Designing an antibody against a PadR family regulator

The target is a PadR family transcriptional regulator from Micrococcales, possibly a single domain of it: MTIDWVSELTRAALPRAILTVLSTQQQHGYAMLELLKRHGFERIKGGTLYPLLRRLEEQGLVGHSWEHDASGPGRKVFSLTLLGHEELERSTLAWNHMTDTLASLRTGHQDIS

The starting antibody Fv, with its heavy and light chains each numbered sequentially: VH: QVQLVQSGAEVKKPGSSVKVSCKASGGSLSRSPVSWVRQAPGQGLEWMGWIYLKTGSTNYAQKFQGRVIITADESSNTAYMELNSLKSEDTAVYYCAKKIYKLKITGGGFEFTEFTIWGQGTMVTVSS VL: DIVLTQTPLSLPVSLGDQASISCRSSQSSPNEDGSNNLHWYLQKPGQSPKLLIYKASNRVSGVPDRFSGSGSGTDFTLKISRVEAEDLGVYFCSQLHQDSPWTFGAGTKLELK

Predicted complex (target, then binder):
């Protein structure tokens, strides 16, 4: 009965990780999946990634376009919207604050005089 | 404090192009997009597009698609807006703008505060 | 495309009056937290716009408390409880949307009678 910290931290970080990936380059979903796995999200699957991408699209943070081929509809290419860039900046501030807060709790006993 | 300083006023002939620069001091432009907005005399504000300096990624307003090119040089902390095939209707003050977020810490939590920083504007006059 | 409709376009006042400016959006654009990306700017002659209110109701640091923003959905209001000479100028509302330009209202000129 131990906390699965990898799972808990992945749940908290994954939306920001997606926004971060898209802030550097537009991506197909499968390329994004592989990139996230290589950077430490090793247990992520398409069944987690694609519903989250859809939610981020519905919120206006992520957009898409189609790479068309001659035989029919292309495949989705995801990109970060202006709202998505703003959300990434806000999430970065919040994440850094939480990190600093946790560090302060470990050392704050020494400053309570 | 972040300041945006734009290049000087220009007088252009119809059919020519203009390139306006926007240089930041006191902070980096590369962390969030820079937008370009224009204002014709006696008119409202009209968004032209944005650029994310770190990657060069852009998005243009449909009205300007095909005529506007927004670029950046991250090493000089500068964004550029080029408008081609100028017409008299393009006479306007052209602004760069960017949002800055800060985290305000309170005793009960935190909140985001937001600032919008505008360049001083660049008058572009298109006349024959 | 989002259309922002401001009323009135001209608002003559005496110093000390209350002033009320409306902005109506053709589409609702709530954030993830239910707030709105509607902003208010003041532009004085010969100057660039300055942000007064962000996300409908939040004053920028240094903006006097006589300014207040309210509204949700598609209808928004900026109020000035007691107009001072430094408040004269043109007020713009603005809104961001995923696929729309950063959209501005036509402006409301606050001027002396």
């Amino acid at each position: 009965m131990t906390i699965d910290w990898v799972s808990e931290l992945t749940r908290a970080a994954l939306p920001r990780a997606i926004l971060t990936v898209l802030s550097t380059q537009q991506q197909h979903g499968y390329a994004m999946l592989e990139l996230l796995k290589r950077h430490g999200f090793e247990r992520i699957k398409g069944g987690t990634l694609y519903p989250l991408l859809r939610r981020l699209e519905e919120q206006g943070l992520v957009g898409h376009s189609w790479e068309h081929d001659a035989s029919g509809p292309g495949r989705k290419v995801f990109s970060l919207t202006l709202l998505g860039h703003e959300e990434l900046e806000r999430s970065t501030l919040a994440w850094n604050h939480m990190t600093d807060t946790l560090a302060s709790l470990r050392t704050g006993h020494q400053d309570i005089s | 404090q972040v300041q945006l300083v734009q290049s000087g006023a220009e007088v252009k002939k119809p059919g020519s192009s203009v390139k306006v620069s926007c240089k930041a001091s006191g902070g980096s432009l590369s962390r969030s997009p820079v937008s370009w907005v224009r204002q014709a005399p006696g008119q409202g504000l009209e968004w032209m597009g944005w650029i994310y300096l770190k990657t060069g990624s852009t998005n243009y307003a449909q009205k300007f698609q095909g005529r506007v090119i927004i670029t950046a040089d991250e090493s000089s902390n500068t964004a550029y807006m080029e408008l081609n095939s100028l017409k008299s209707e393009d006479t306007a003050v052209y602004y760069c703008a960017k949002k800055i977020y800060k985290l305000k810490i309170t005793g009960g939590g935190f909140e985001f505060t937001e600032f919008t920083i505008w360049g001083q504007g660049t008058m572009v006059t298109v006349s024959s | 495309d989002i259309v922002l409709t401001q009323t009135p376009l001209s608002l003559p006042v005496s110093l000390g009056d209350q002033a009320s400016i409306s902005c109506r959006s053709s589409q609702s654009s709530p954030n993830e937290d239910g707030s709105n990306n509607l902003h208010w700017y003041l532009q004085k002659p010969g100057q660039s716009p300055k942000l007064l209110i962000y996300k409908a109701s939040n004053r920028v640091s240094g903006v006097p408390d006589r300014f207040s923003g309210s509204g949700s959905g598609t209808d928004f209001t900026l109020k000035i409880s007691r107009v001072e000479a430094e408040d004269l100028g043109v007020y713009f509302c603005s809104q961001l949307h995923q696929d729309s330009p950063w959209t501005f209202g036509a402006g409301t000129k606050l001027e002396l009678k």

Every structure here, and every gain, loss or tie, is a computed estimate rather than a measurement.

What happens with arginine in place of heavy-chain Lys99, in CDR-H3, and alanine in place of light-chain Gln98, in CDR-L3? The modelled interface improves, and this becomes the best design so far. The starting antibody could not be placed reliably on the target. Now Arg99 forms a salt bridge with the target's Glu86, and Ala98 rests against its loop residue Gly60. Arginine's broad charged tip suits a carboxylate, and a small side chain can approach backbone closely, but either mutation could be responsible.

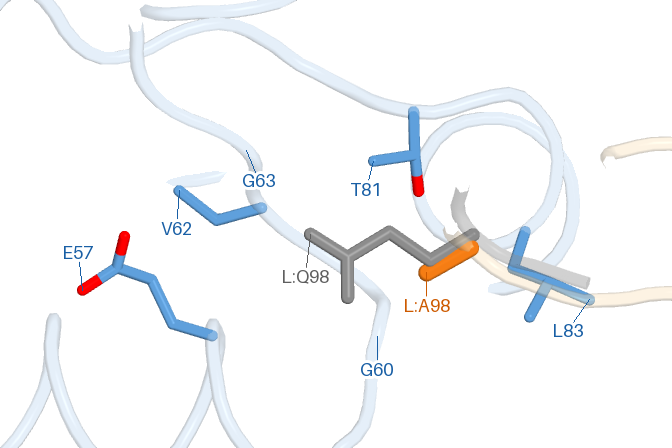
Alanine in place of light-chain Gln98 near the target's Gly60, Thr81 and Leu83, with the old side chain gray, the new one orange and the target blue. The close-ups each come from a single predicted structure, whose polar contacts are dashed; a bond that most other predictions lack is treated as absent in the text.

How does isoleucine do in place of heavy-chain Tyr52, in CDR-H2? The ranking hardly moves, so tyrosine stays. The ring lies against the target's Ser23 and His85, while isoleucine reaches only His85. The Ser23 contact seems to add little.

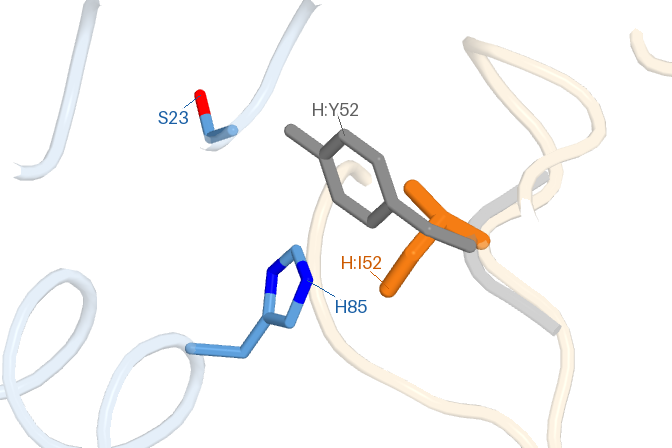
Isoleucine in place of heavy-chain Tyr52, beside the target's Ser23 and His85.

What if the heavy chain takes proline in place of Ser35, leucine in place of Ile100, asparagine in place of Tyr101 and tryptophan in place of Phe112? The design ranks far lower and is dropped, with no dependable binding position predicted. Ser35 and Ile100 only grazed the target. Tyr101, however, lay across the target's Glu86, Glu89 and Arg90, hydrogen bonding to Glu86 and Arg90, and Phe112 met its Arg90 and Leu93. Asparagine may cover too little and tryptophan may crowd the helix, though proline could also distort the antibody's backbone.

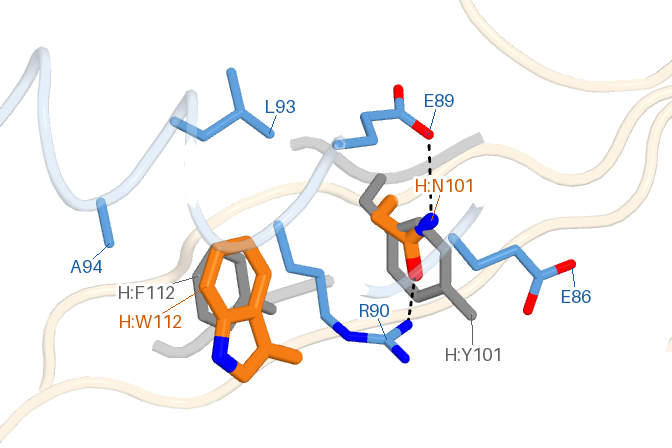
Asparagine in place of heavy-chain Tyr101 and tryptophan in place of Phe112, with the target's Glu86, Glu89, Arg90 and Leu93.

Does histidine in place of light-chain Asp33, in CDR-L1, make a difference? The ranking is essentially unchanged, and the mutation is not kept. Neither side chain makes lasting contact with the target, which probably explains the tie.

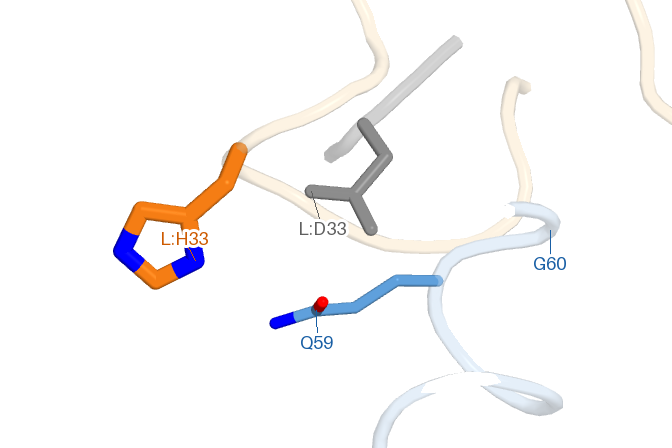
Histidine in place of light-chain Asp33, with the target's Gln59 and Gly60.

What comes of leucine in place of heavy-chain Trp50, valine in place of heavy-chain Thr55, tyrosine in place of heavy-chain Phe112 and valine in place of light-chain Leu96? The modelled interface deteriorates sharply, and the set is discarded. The antibody no longer has a reliable placement. All these positions touched the target: Trp50 at Leu82 and His85, Thr55 at Thr24, Phe112 at Arg90 and Leu93, and Leu96 at Leu83. Losing tryptophan's broad surface is a plausible cause, but the trial cannot single it out.

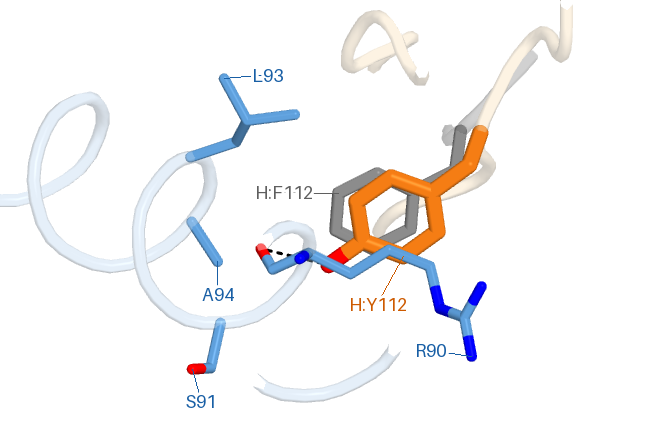
Tyrosine in place of heavy-chain Phe112, near the target's Arg90, Leu93 and Ala94.

Suppose the heavy chain has histidine in place of Ile100, phenylalanine in place of Tyr101 and isoleucine in place of Phe112, with tyrosine in place of light-chain Asp33: what then? This design ranks higher, and all four mutations carry forward. Phe101 gives up tyrosine's hydrogen bonds but still covers the target's Glu86, Glu89 and Arg90, whose carbon stems can support a ring. Ile112 keeps the contacts with the target's Arg90 and Leu93, while His100 makes no steady contact. Light-chain Tyr33 reaches the target's Gln59 and Leu61, where aspartate touched nothing.

Elsewhere, heavy-chain Glu114 gains a salt bridge with the target's Arg90, although heavy-chain Arg99 comes near that same positive charge and Tyr52 leaves the target's Ser23. The new ring contact and salt bridge may both help, but the credit cannot be divided.

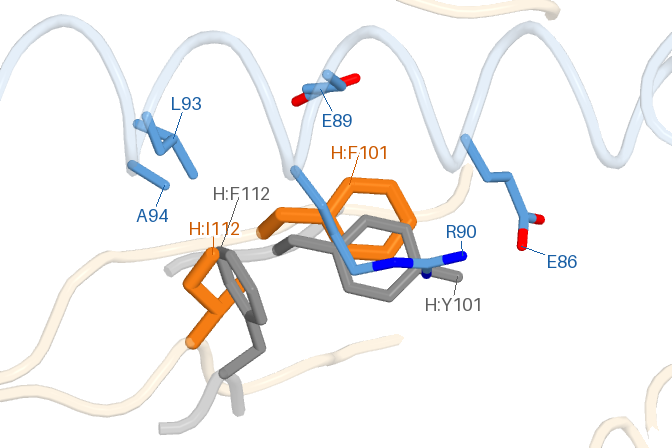
Phenylalanine in place of heavy-chain Tyr101 and isoleucine in place of Phe112, with the target's Glu86, Glu89, Arg90 and Leu93.

How does the heavy chain fare with phenylalanine in place of Pro33, alanine in place of Tyr52, valine in place of Thr55 and tyrosine in place of Phe110? It ranks lower, and none is kept. Phe33 retains proline's contacts with the target's Leu82 and His85, and Tyr110 still meets its Ala94 and His97. Val55 adds the target's Ser23 to Thr24, and light-chain Ala98 picks up its Thr81. But Ala52 only brushes the target's His85, and heavy-chain Trp50 loses that residue. Thinner cover over His85 may be the cost.

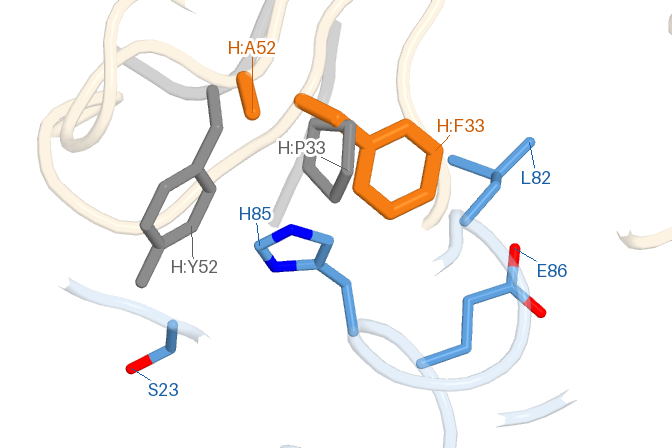
Phenylalanine in place of heavy-chain Pro33 and alanine in place of Tyr52, with the target's Ser23, Leu82, His85 and Glu86.

What about aspartate in place of light-chain Leu96, in CDR-L3? The modelled interface improves, making this the best design so far. Both side chains lie against the target's Leu83, hardly an obvious partner for aspartate. The benefit may be indirect: heavy-chain Trp50 gains contact with the target's Thr81, and heavy-chain Arg99 no longer sits close to the target's positive Arg90.

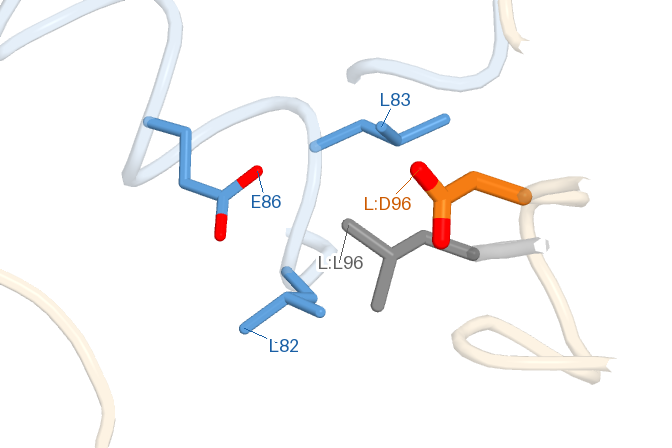
Aspartate in place of light-chain Leu96, near the target's Leu82, Leu83 and Glu86.

What does lysine do in place of heavy-chain Phe101? The design falls far down the ranking, so phenylalanine stays. Lysine touches the same target residues and even forms salt bridges with Glu86 and Glu89, but it brings a positive charge close to Arg90. Repulsion and the loss of a flat ring probably outweigh the new pairings, since surface salt bridges compete with water and often yield little.

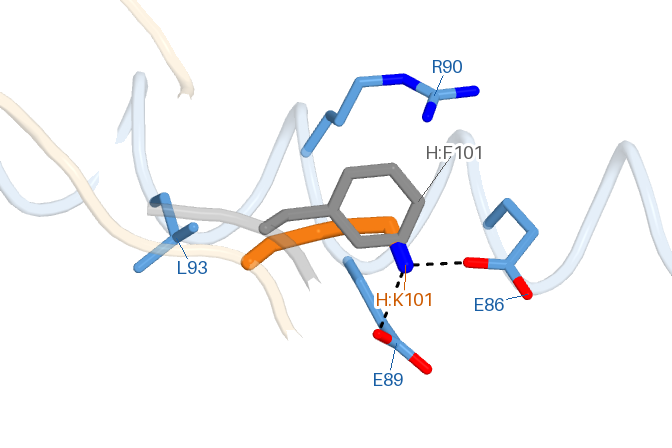
Lysine in place of heavy-chain Phe101, among the target's Glu86, Glu89, Arg90 and Leu93.

And isoleucine in place of light-chain Asn37, in CDR-L1? It ranks lower and is set aside. Asparagine lightly touched the target's Leu83, whereas isoleucine holds no contact, and light-chain Asp96 now sits near the target's similarly negative Glu86. These small shifts do not clearly explain the loss.

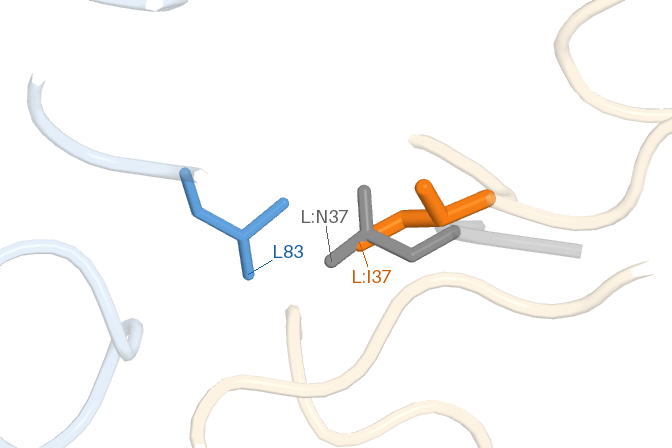
Isoleucine in place of light-chain Asn37, with the target's Leu83.

What follows from phenylalanine in place of heavy-chain Tyr52, aspartate in place of heavy-chain Arg99, tyrosine in place of heavy-chain Ile112 and arginine in place of light-chain Pro30? The modelled interface deteriorates greatly, and all are dropped. No trustworthy complex emerges. Tyr52 had met the target's His85 and Ile112 its Arg90, Leu93 and Ala94, while Pro30 made no steady contact. Aspartate at 99 is a natural suspect, because it replaces the salt bridge partner of the target's Glu86 with a repelling charge, though a bulky Tyr112 could contribute.

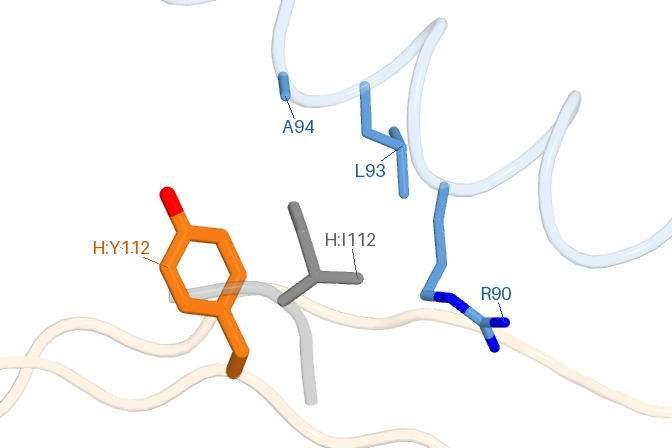
Tyrosine in place of heavy-chain Ile112, overlaid on the earlier design's pose, with the target's Arg90, Leu93 and Ala94.

Does it matter if the heavy chain has leucine in place of Tyr52 and serine in place of Lys102? The ranking stays about level, and neither is adopted. Leucine maintains the contact with the target's His85, and serine skims its Leu93 much as lysine did. As isoleucine suggested earlier, position 52 seems able to do without a ring.

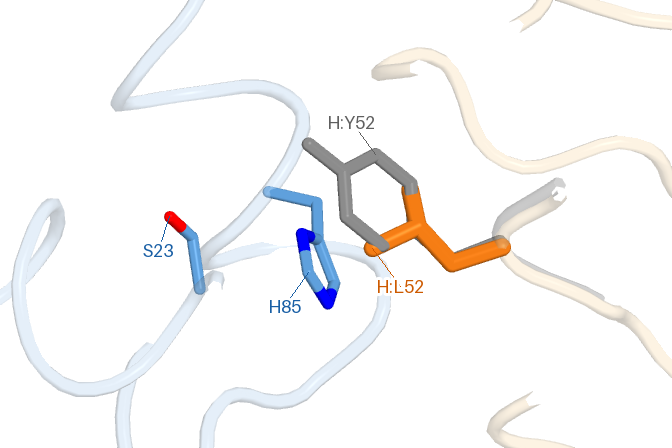
Leucine in place of heavy-chain Tyr52, beside the target's Ser23 and His85.

How does the heavy chain respond to tyrosine in place of Ser32, aspartate in place of Leu103, tyrosine in place of Ile105 and phenylalanine in place of Ile112? The design ranks much lower and is not kept. Tyr32 contacts the target's Glu89 more fully, Tyr105 remains marginal at its His97, and Phe112 meets the same residues as isoleucine. Asp103 trades leucine's nonpolar contact with the target's His97 for a hydrogen bond, and light-chain Asp96 again nears the target's Glu86. Stripping water from Asp103 may cost more than its bond returns, but the cause is not isolated.

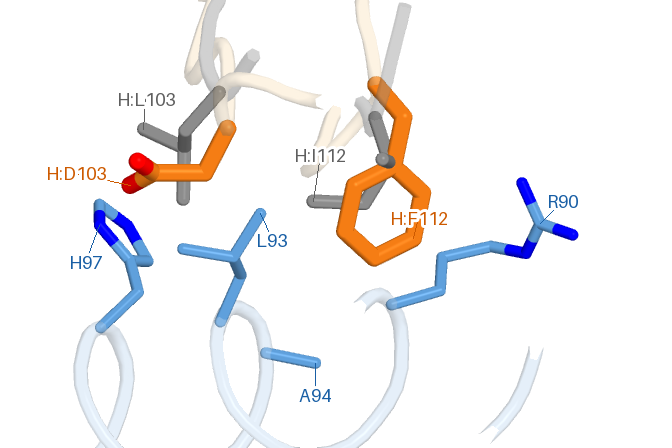
Phenylalanine in place of heavy-chain Ile112 and aspartate in place of Leu103, with the target's Arg90, Leu93, Ala94 and His97.

What is the effect of lysine in place of heavy-chain Arg31 and phenylalanine in place of light-chain Trp102? The modelled interface deteriorates, so both are left behind. Lysine grazes the target's Glu89 as arginine did, and phenylalanine actually makes fuller contact with its Leu82. Light-chain Asp96 also approaches the target's Glu86. The contacts offer no clear explanation, though tryptophan here may help support the pairing of the antibody's chains.

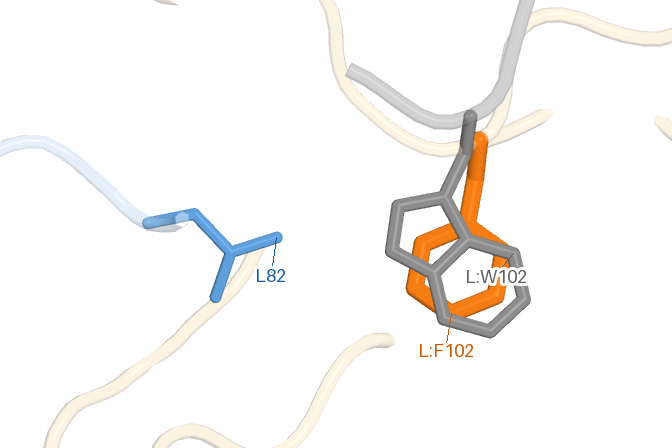
Phenylalanine in place of light-chain Trp102, beside the target's Leu82.

What happens with leucine in place of heavy-chain Phe110 and leucine in place of light-chain Asp96? The ranking drops steeply, and the pair is discarded. Leu110 keeps the target's His97 but loses its Ala94, while heavy-chain Leu103 takes over the target's Leu93 from Ile112. Light-chain Leu96 still touches the target's Leu83, but heavy-chain Trp50 loses the target's Thr81. Undoing the earlier gain from aspartate probably accounts for part of the fall.

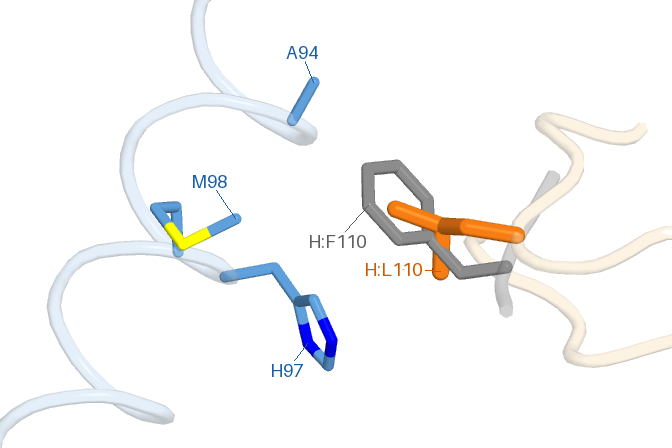
Leucine in place of heavy-chain Phe110, near the target's Ala94, His97 and Met98.

Does threonine in place of heavy-chain Ser32, in CDR-H1, change anything? The design ranks about the same, and serine stays. Threonine and neighbouring Arg31 both settle against the target's Glu89, which they only skimmed before. Meanwhile, heavy-chain Trp50 loses the target's Thr81 and light-chain Asp96 nears its Glu86, so small gains and losses may cancel.

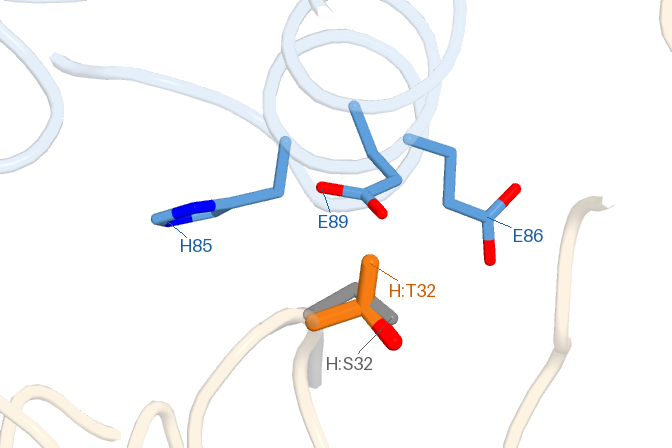
Threonine in place of heavy-chain Ser32, with the target's His85, Glu86 and Glu89.

How does threonine fare in place of heavy-chain Phe110? The modelled interface holds steady, and phenylalanine is retained. Threonine loses the target's Ala94 but touches and hydrogen bonds to its His97. In the heavy chain, Ile105 closes on that histidine, Tyr52 regains the target's Ser23, and Leu103 replaces Ile112 against its Leu93. These adjustments apparently make up for the ring, suggesting that losing it does not by itself explain the earlier fall with Leu110.

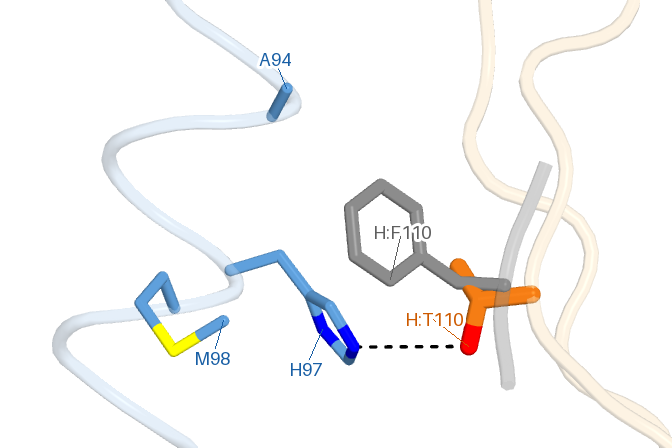
Threonine in place of heavy-chain Phe110, near the target's Ala94, His97 and Met98.

The best design overall comes from the eighth trial and ranks far above the start, with a confidently predicted interface. It carries heavy-chain Arg99, His100, Phe101 and Ile112, and light-chain Tyr33, Asp96 and Ala98.

Its sequence is: VH: QVQLVQSGAEVKKPGSSVKVSCKASGGSLSRSPVSWVRQAPGQGLEWMGWIYLKTGSTNYAQKFQGRVIITADESSNTAYMELNSLKSEDTAVYYCAKRHFKLKITGGGFEITEFTIWGQGTMVTVSS VL: DIVLTQTPLSLPVSLGDQASISCRSSQSSPNEYGSNNLHWYLQKPGQSPKLLIYKASNRVSGVPDRFSGSGSGTDFTLKISRVEAEDLGVYFCSQDHADSPWTFGAGTKLELK

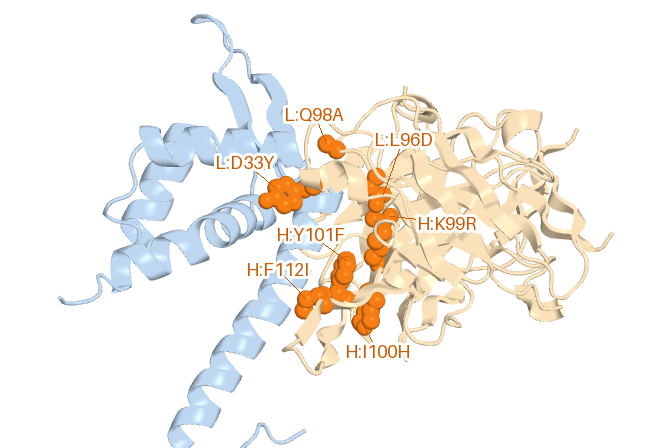
The whole final complex, with the target pale blue, the antibody pale orange and side chains that differ from the start as orange spheres.

The predictions favor a binder that covers the target's helix from Leu82 to His97 with largely nonpolar side chains and a few well-placed charges. In the heavy chain, that means a neutral ring at 101 across the target's Glu86, Glu89 and Arg90, with Arg99 paired to Glu86 and Glu114 to Arg90. Heavy-chain Pro33 and Trp50 cover the target's Leu82 and His85, helped at His85 by a ring or sizeable aliphatic side chain at 52. Further along, heavy-chain Ile112 meets the target's Leu93 and Ala94, while Leu103 and either phenylalanine or threonine at 110 meet His97. In the light chain, the predictions favor aspartate over leucine at 96 and retaining Asn37, and the best design sets Tyr33 against the target's Gln59 and a small Ala98 against its Gly60.

The clearest thing to avoid is lysine at heavy-chain 101, beside the target's Arg90. Aspartate at heavy-chain 99 or 103, alanine at 52, leucine at 50 and a return to rings at 112 also look unfavorable, though each was tested only alongside other mutations. On this target, an added salt bridge or hydrogen bond is no guarantee of stronger predicted binding.